Interviewer: What chemical problem does this site pose?

Designer: The target is a bacterial response regulator receiver protein, and the binder is a nanobody. The site mixes greasy and aromatic surface, such as Phe135, Trp136, Ala114 and Leu117, with polar groups on His131, Asn108, Asn140 and Lys124. A binder has to cover the first without leaving the second unsatisfied. Everything said here about structure or outcome is a model's prediction; none of it has been measured.

Interviewer: Here are both sequences, each numbered sequentially along its chain.
Target: MKEKTILLVEDSEDDVFFFQRALNRKGAKYPVQVAMDGDEAVNYLSGKGAFSDRTRHPLPDLIFLDIQMPRMNGHEVLRWIREQPELRTIPVVILSTSSQPIDIQRANAAGGNAYLLKTSNSEKFGTILDHTLYFWLEANQRLA
Starting nanobody: EVQLVESGGGLVQAGGSLRLSCVASGIDLDYFLVAWYRQPPGNERDWVATIVMGTTKYADSVKGRFTVSRDNAKNTLYLQMNSLEPEDTATYYCWDVQHGIWGQGTLVTVSS

A model of the two together, with the target as the first chain:
């Protein structure tokens, strides 16, 4: 049975670590691949170079995308994903610190499938991630 | 403050239909992951359906019979329940995953 894979697109090493710690608190169920900027995300998803070995770098079943990457417009990465026939149906969950309606609407217009507010509380974030993974990857499992 | 209030429960005969409502205040339901759960008497809460941004998923036990929808102008989530069976008897809850908030629940009783 094929193991499902997550791609995290996040340019902050501290935020990658926090994401992974929050997920591990709930018992990590899925391998997480990391892309540290938009170009790396595109290369990963395109299968270019080192990412051509899809046994080592499988296409993800779910993408978490930090929309507020300072060097890269996350909205542009999302639009690019939606333009690729093989990728356009992969669910993309937006990560952001902004609860402003205009920011949420912009993410939706770019093709986001859900919007998660980042929190500094590791236990709360782990719970949110666990339920998000259940919805997008497991659907048939009981939640607590 | 965030509040979720369910309504629309009641007694209905098997084969009948019922529509539940979940009215939210303090959040915009459209963009956040919101779910329906149910708790049969003497049992744990079971997942029923979830919606975010227009994507919906359903538990196998309710597929084809239950439909989630929303009215953004009223900030309200609906659960349309058709072809009800006695096994659907439960207290139904609306749940906002992001904030960890449950509603008070609304009781649905399906008689045979």
């Amino acid at each position: 049975m094929k193991e499902k894979t997550i791609l995290l697109v996040e340019d902050s090493e501290d935020d990658v670590f926090f994401f992974q710690r929050a997920l591990n608190r709930k018992g990590a169920k899925y391998p997480v691949q990391v892309a540290m900027d938009g170009d790396e995300a595109v290369n990963y998803l395109s299968g270019k170079g080192a990412f051509s070995d899809r046994t080592r770098h499988p296409l993800p079943d779910l993408i978490f995308l930090d929309i507020q990457m300072p060097r890269m417009n996350g909205h542009e990465v999302l639009r690019w994903i939606r333009e690729q026939p093989e990728l356009r149906t992969i669910p993309v969950v937006i990560l952001s610190t902004s609860s402003q309606p205009i920011d949420i609407q912009r993410a939706n217009a770019a093709g986001g499938n859900a919007y998660l507010l980042k929190t500094s509380n590791s236990e709360k974030f782990g719970t949110i991630l666990d339920h998000t993974l259940y919805f997008w990857l497991e659907a048939n499992q009981r939640l607590a | 403050e965030v509040q979720l209030v369910e309504s629309g429960g009641g007694l209905v005969q098997a084969g009948g239909s019922l529509r539940l409502s979940c009215v939210a205040s303090g959040i915009d339901l459209d963009y956040f992951l919101v779910a329906w759960y149910r708790q049969p008497p003497g049992n744990e809460r079971d997942w029923v359906a979830t919606i975010v941004m227009g994507t919906t998923k359903y538990a196998d036990s309710v597929k084809g019979r239950f439909t989630v929808s929303r009215d953004n102008a009223k900030n309200t989530l609906y659960l349309q329940m058709n072809s009800l069976e006695p096994e659907d008897t439960a207290t139904y809850y609306c749940w906002d995953v992001q904030h960890g908030i449950w509603g008070q629940g609304t009781l649905v009783t399906v008689s045979s």
The first mutant is Asp28Asn/Gly100Gln, with one change in CDR1 and one in CDR3. What do the old residues touch?

Designer: That can't be said, because the model doesn't place the starting design reliably. With both changes, computed binding goes up sharply, and this mutant becomes the parent. The binder's Gln100 now hydrogen-bonds to the backbone of target Lys124 and rests against Lys124 and Thr127, while Asn28 has no steady contact. Glycine has no side chain to offer there, which probably matters, though the two changes aren't separated.

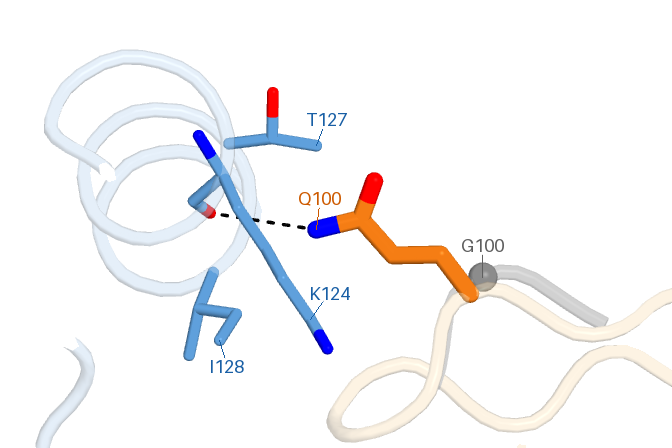
Close-up of Gly100Gln near target Lys124, Thr127 and Ile128, with the old side chain in gray, the new one in orange and the target's residues in blue. Only one of the repeated predictions is pictured each time, with dashes for its possible hydrogen bonds; the description keeps to bonds found in a majority of the models.

Interviewer: Next is Lys57Arg/Val97Thr/Gln98Tyr. What does the parent have at those positions?

Designer: Lys57, in CDR2, hydrogen-bonds to the backbone of target Phe135 and lies along Phe135, Ala139 and Asn140. In CDR3, Val97 touches His131, and Gln98 contacts Leu117 and hydrogen-bonds to its backbone. The mutant is far less likely to bind, by the model, so the parent stays. No reliable pose remains from which to read new contacts. Tyrosine's bulk may not suit the place where Gln98 sits, but three changes came together and none can be blamed alone.

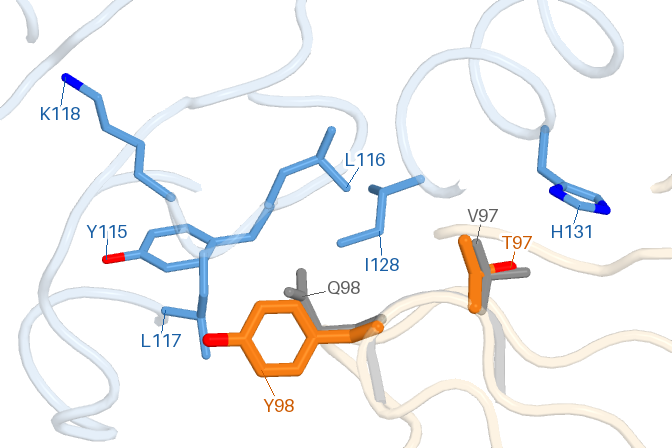
Close-up of Gln98Tyr and Val97Thr, laid onto the earlier design's pose, near target Tyr115, Leu116, Leu117, Lys118, Ile128 and His131.

Interviewer: Then a single change in CDR1, Leu33Met. Leu33 sits against target Phe135. Does methionine do the same job?

Designer: It does a little more. The mutant is predicted to bind more tightly, and it replaces the parent. Met33 keeps Phe135 and adds His131, and Met53 of the binder now meets Ala114. Two contacts with target Tyr115 disappear, one from Tyr31 and one from Phe32. Methionine's longer, flexible side chain likely explains the extra reach.

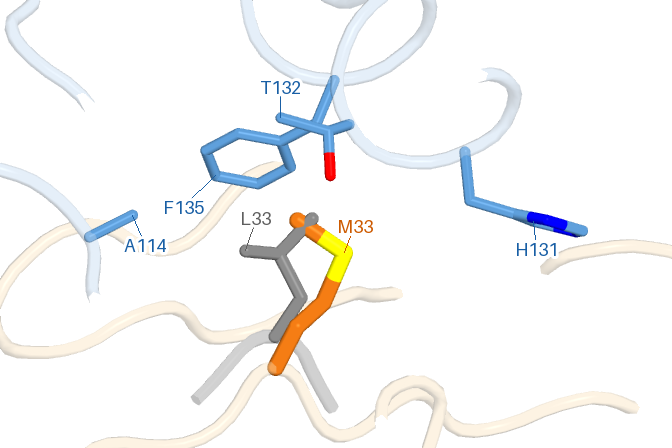
Close-up of Leu33Met near target Ala114, His131, Thr132 and Phe135.

Interviewer: Now Thr55Phe/Lys57Tyr/Gln98Phe. Phe135 and Trp136 are aromatic, so what happens with more aromatic rings facing them?

Designer: In the parent, Thr55 touches both of those target residues. Lys57 and Gln98 still make their hydrogen bonds to the backbone of Phe135 and Leu117. The combined change is predicted to be very harmful, and the parent is kept. The model no longer settles on a pose. A likely reason is that neither new ring at 57 or 98 can replace the polar group it removes, though the share of each change is unknown.

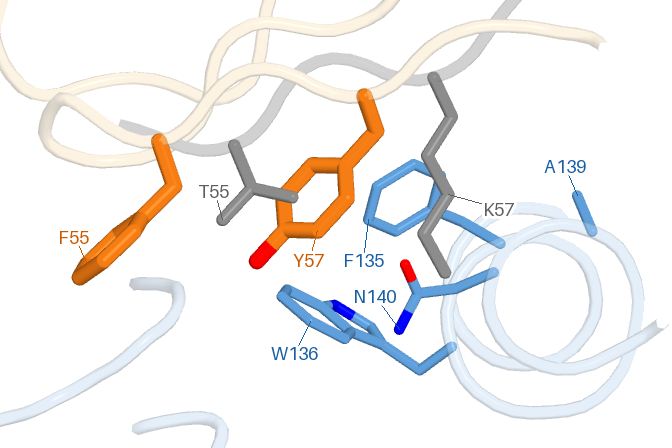
Close-up of Lys57Tyr and Thr55Phe near target Phe135, Trp136, Ala139 and Asn140.

Interviewer: What about going small, with Lys57Gly/Val97Ser? Lys57 still holds the backbone of Phe135 and covers Phe135, Ala139 and Asn140, and Val97 still meets His131.

Designer: Computed binding goes down a long way, and the parent stands. Gly57 only grazes Phe135, and Ser97 only grazes Ile128. Met33 also loses Phe135, although Tyr37 of the binder gains a hydrogen bond to His131. Glycine can supply neither lysine's length nor its polar end, which probably accounts for part of the drop.

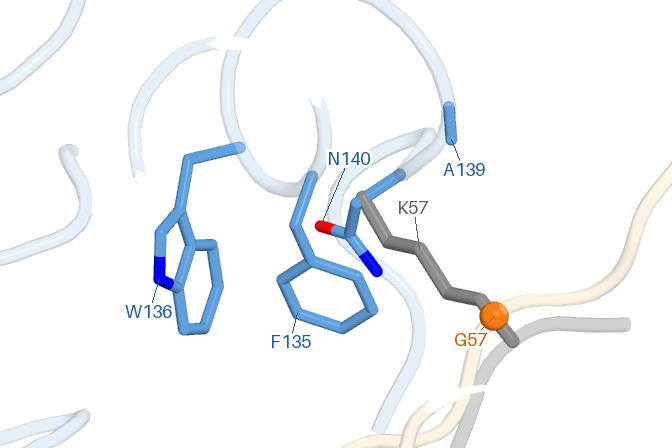
Close-up of Lys57Gly near target Phe135, Trp136, Ala139 and Asn140.

Interviewer: The next mutant is Tyr31His/Thr55Asp/Tyr58Asp. Where do those residues sit?

Designer: Tyr31, in CDR1, lies against target Ile104 and Gln105. Thr55 touches Phe135 and Trp136, and Tyr58 hydrogen-bonds to Asn140 through its own backbone. By the model, this mutant is much less likely to bind, and it isn't carried forward. Its pose is too uncertain to show new contacts. Placing an acid at 55, beside two aromatic residues, is a plausible cost, but the three changes can't be told apart.

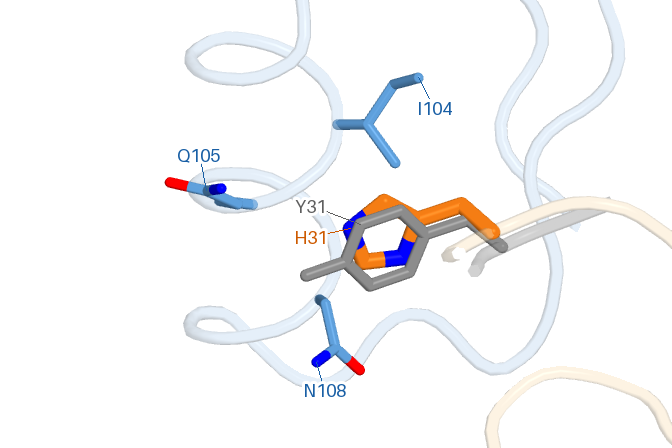
Close-up of Tyr31His, laid onto the earlier design's pose, near target Ile104, Gln105 and Asn108.

Interviewer: Two changes in CDR2 follow, Met53Phe/Thr55Ser. Met53 touches target Asn108, Asn113 and Ala114, and Thr55 touches Phe135 and Trp136.

Designer: The pair is predicted to be helpful, and it gives us a new parent. Phe53 keeps all three of those contacts and adds Ile104, Gly112 and Tyr115. Ser55 keeps Phe135 but gives up Trp136. Elsewhere, Tyr31 reaches Pro101 and Tyr37 hydrogen-bonds to His131. The broad, greasy ring at 53 seems the likelier source of the gain, but the changes weren't tested separately.

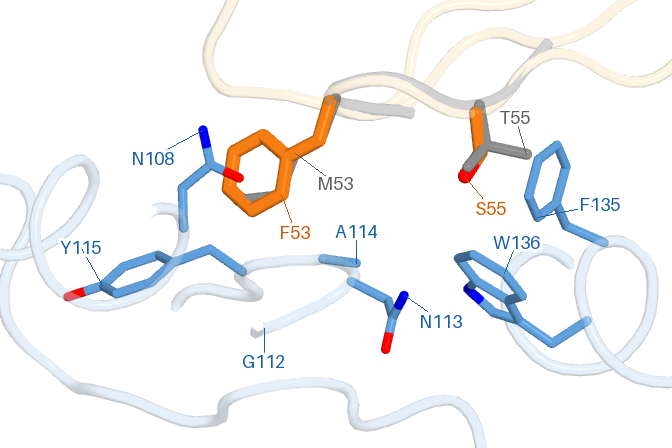
Close-up of Met53Phe and Thr55Ser near target Asn108, Gly112, Asn113, Ala114, Tyr115, Phe135 and Trp136.

Interviewer: Now Thr50Leu/Tyr58Glu/Trp95Val. What is at stake?

Designer: Thr50 touches target Phe135, Tyr58 gives its backbone hydrogen bond to Asn140, and Trp95 in CDR3 covers Thr127 and His131. The mutant is predicted to bind more weakly, so the parent remains. Leu50 still meets Phe135, but Glu58 and Val95 have no steady contact. Phe32 gains Ile104 and Trp47 gains Leu143, while Met33 loses Thr132, and Trp47 and Lys57 both lose Ala139. Valine is probably too small to cover what tryptophan covered, though Glu58 may share the blame.

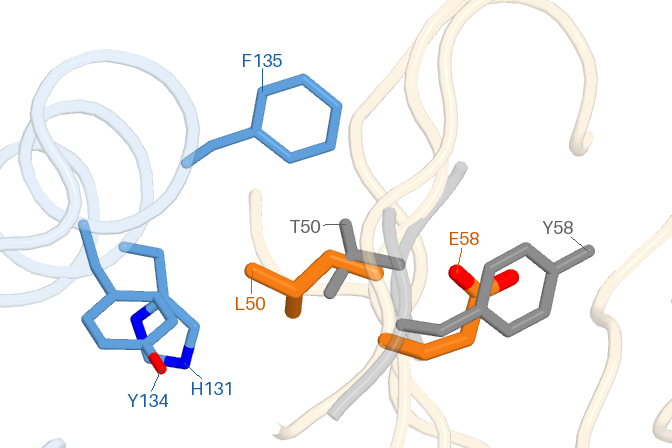
Close-up of Thr50Leu and Tyr58Glu near target His131, Tyr134 and Phe135.

Interviewer: Next comes Asp30Gly/Phe32Tyr/Thr56Ile. Asp30 has no steady contact, Phe32 rests on target Leu117, and Thr56 meets Phe135 only lightly.

Designer: Computed binding goes up, and this mutant becomes the parent. Yet the altered residues touch just what their predecessors did: nothing steady for Gly30, Leu117 for Tyr32, and a light brush with Phe135 for Ile56. The one gain is that Tyr37 now lies against His131 as well. These contacts don't really explain the improvement.

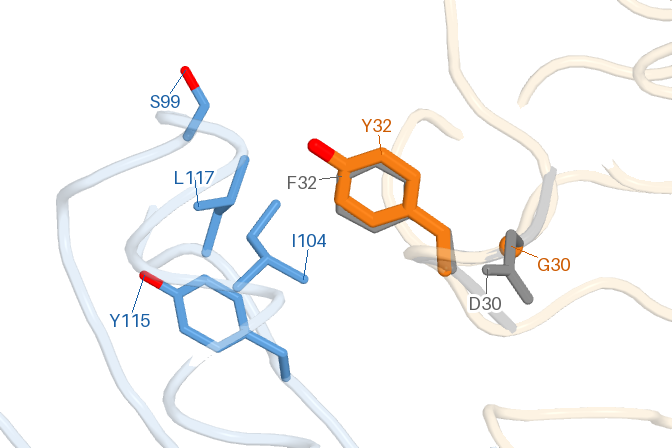
Close-up of Phe32Tyr and Asp30Gly near target Ser99, Ile104, Tyr115 and Leu117.

Interviewer: Then Val52Leu/Gln100Glu. Val52 touches target Ala114 and Phe135, and Gln100 has its hydrogen bond to the backbone of Lys124. Wouldn't an acid suit a lysine?

Designer: On charge alone it might, but the mutant is predicted to bind far more weakly, and the parent holds. Glu100 makes only faint contact with Lys124 and Thr127, without the hydrogen bond. Leu52 keeps its contacts and adds Trp136. Met33 loses Thr132, Tyr37 no longer lies against His131, and Tyr58 loses Asn140. Any charge attraction apparently doesn't make up for these losses, but the two changes remain entangled.

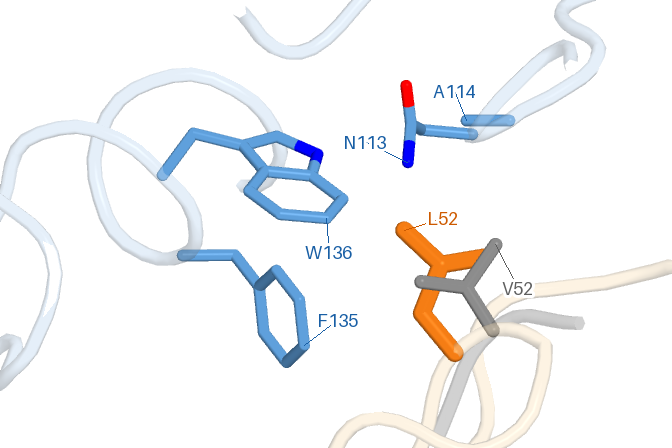
Close-up of Val52Leu near target Asn113, Ala114, Phe135 and Trp136.

Interviewer: Ala35Val/Ile56Leu looks gentler. Ala35 only grazes target His131, and Ile56 only grazes Phe135.

Designer: The pair is predicted to be harmless, neither better nor worse to any real degree, so the parent stays. Val35 has no steady contact and Leu56 still grazes Phe135. Val97 gains Ile128 while Tyr37 stops lying against His131. Swapping one small greasy side chain for another where contact is slight probably changes little.

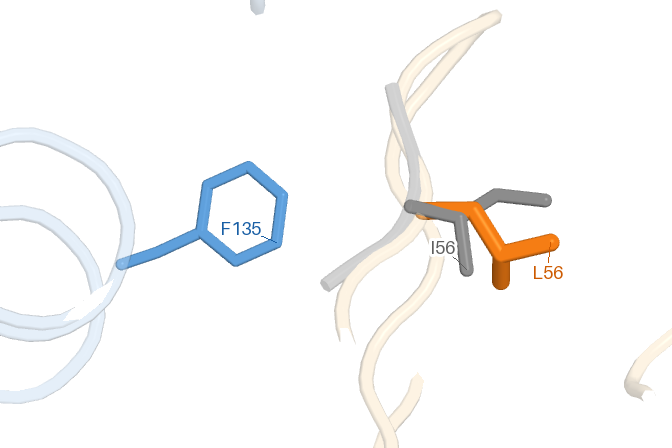
Close-up of Ile56Leu near target Phe135.

Interviewer: Now Lys57Phe on its own. In this parent, Lys57 touches target Phe135 and hydrogen-bonds to its backbone.

Designer: By the model, this one change makes binding much less likely, and the parent is retained. Phe57 shifts to Trp136. Trp47 picks up Phe135 and Val97 picks up Ile128, but Val52 and Ser55 both lose Phe135, and Tyr58 loses Asn140. Phenylalanine can't make lysine's side-chain hydrogen bond, which is the likely reason.

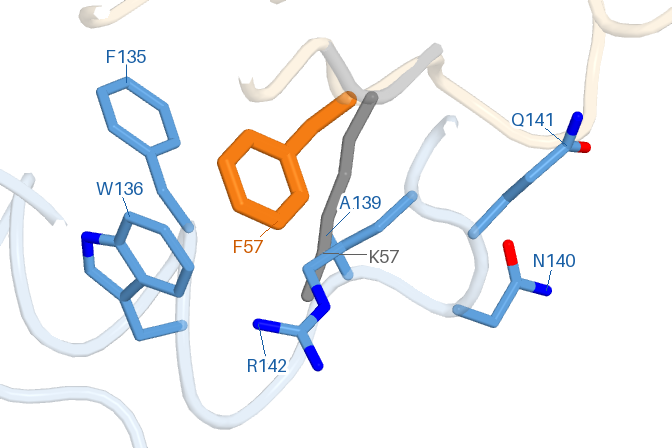
Close-up of Lys57Phe near target Phe135, Trp136, Ala139, Asn140, Gln141 and Arg142.

Interviewer: What of Ile56Met/Val97Phe/His99Gln? Val97 lies on target His131, while Ile56 and His99 only graze Phe135 and Lys124.

Designer: Computed binding goes down steeply, and the parent is unchanged. Met56 and Gln99 graze the same residues as before, and Phe97 even adds Ile128 to His131. However, Tyr37 no longer lies against His131, Trp47 loses Ala139, and Tyr58 loses Asn140. The larger ring at 97 may disturb its neighbors, but that is only an inference from a triple change.

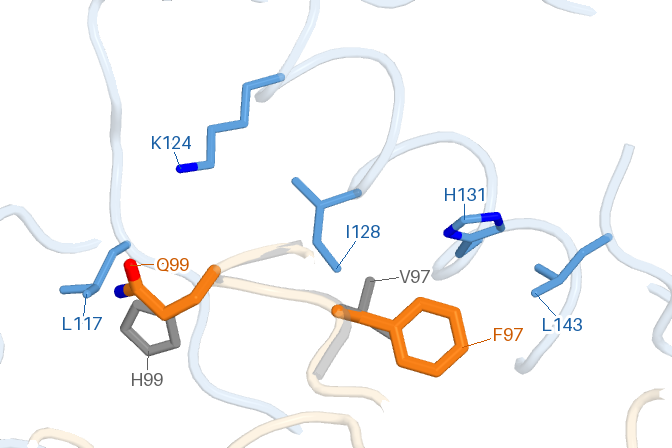
Close-up of Val97Phe and His99Gln near target Leu117, Lys124, Ile128, His131 and Leu143.

Interviewer: Next, Ala35Glu/Phe53Tyr. Ala35 grazes target His131, and Phe53 touches Ile104, Asn108, Gly112, Asn113, Ala114 and Tyr115. Tyrosine adds just a hydroxyl.

Designer: Even so, the pair is predicted to be very harmful, and the parent stays. Tyr53 keeps only Asn108, Asn113 and Ala114. Glu35 gains a hydrogen bond and closer contact with His131, but Tyr37 loses all its contact there, and Trp47 loses Tyr134. Val97 gains Ile128. The added polarity at 53 may fit its greasy surroundings poorly, though Glu35 could be just as responsible.

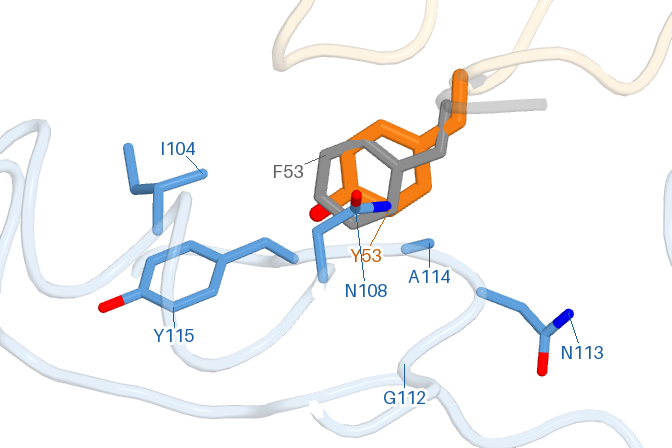
Close-up of Phe53Tyr near target Ile104, Asn108, Gly112, Asn113, Ala114 and Tyr115.

Interviewer: And Tyr31Gly/Ser55Ile/Val97Tyr?

Designer: Tyr31 covers target Pro101, Ile104 and Gln105 and hydrogen-bonds to Gln105. Ser55 touches Phe135, and Val97 touches His131. The mutant is predicted to bind far more weakly, and the parent survives. Gly31 only grazes Ile104 and Tyr115. Ile55 adds Trp136 and Tyr97 keeps His131, yet Met33 loses Thr132 and Tyr37 loses His131. Removing the whole side chain at 31 is a likely cost, but it isn't isolated.

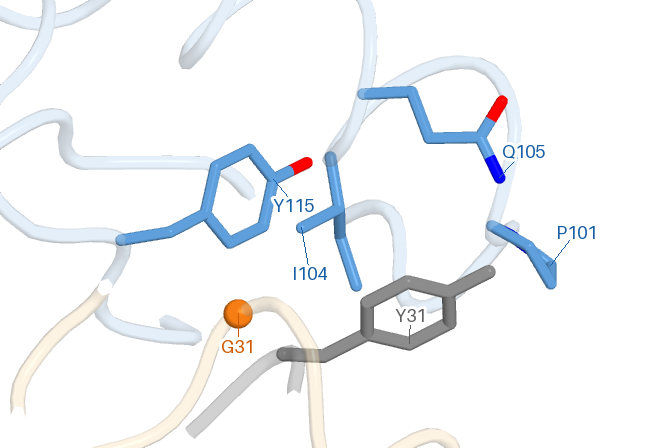
Close-up of Tyr31Gly near target Pro101, Ile104, Gln105 and Tyr115.

Interviewer: Which design stands at the end?

Designer: The Asp30Gly/Phe32Tyr/Thr56Ile mutant, which also carries Asp28Asn, Gly100Gln, Leu33Met, Met53Phe and Thr55Ser. It is predicted to bind far better than the starting design, in a pose the model holds with confidence.
Final nanobody: EVQLVESGGGLVQAGGSLRLSCVASGINLGYYMVAWYRQPPGNERDWVATIVFGSIKYADSVKGRFTVSRDNAKNTLYLQMNSLEPEDTATYYCWDVQHQIWGQGTLVTVSS

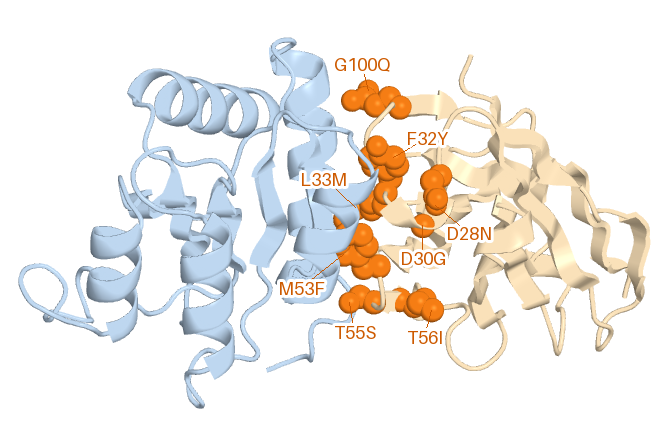
The whole final complex, with the target in pale blue, the binder in pale orange and the side chains that differ from the start as orange spheres.

Interviewer: So what does this target want from a binder?

Designer: The clearest lesson is at binder position 57. The predictions favor lysine, which hydrogen-bonds to the backbone of target Phe135. Arginine, tyrosine, glycine and phenylalanine all do far worse, and phenylalanine does so alone. At 33, methionine is favored over leucine, also as a single change.

The rest is less certain, because changes came together. Position 53 seems to want a large, greasy ring, phenylalanine, among Ile104, Ala114 and Tyr115. Position 55 seems to want something small, since phenylalanine, aspartate and isoleucine all appear in failing sets. Tyr31 and Trp95 look worth keeping for their broad contacts. Gln98 and Gln100 offer neutral, polar side chains to the backbone of Leu117 and Lys124, and aromatic rings at 98 or an acid at 100 come with large predicted losses. Val97 is best left alone, as polar and aromatic replacements alike sit in mutants that fare far worse. Acids at 58 are also best avoided. Position 56, which only grazes the target, seems more forgiving.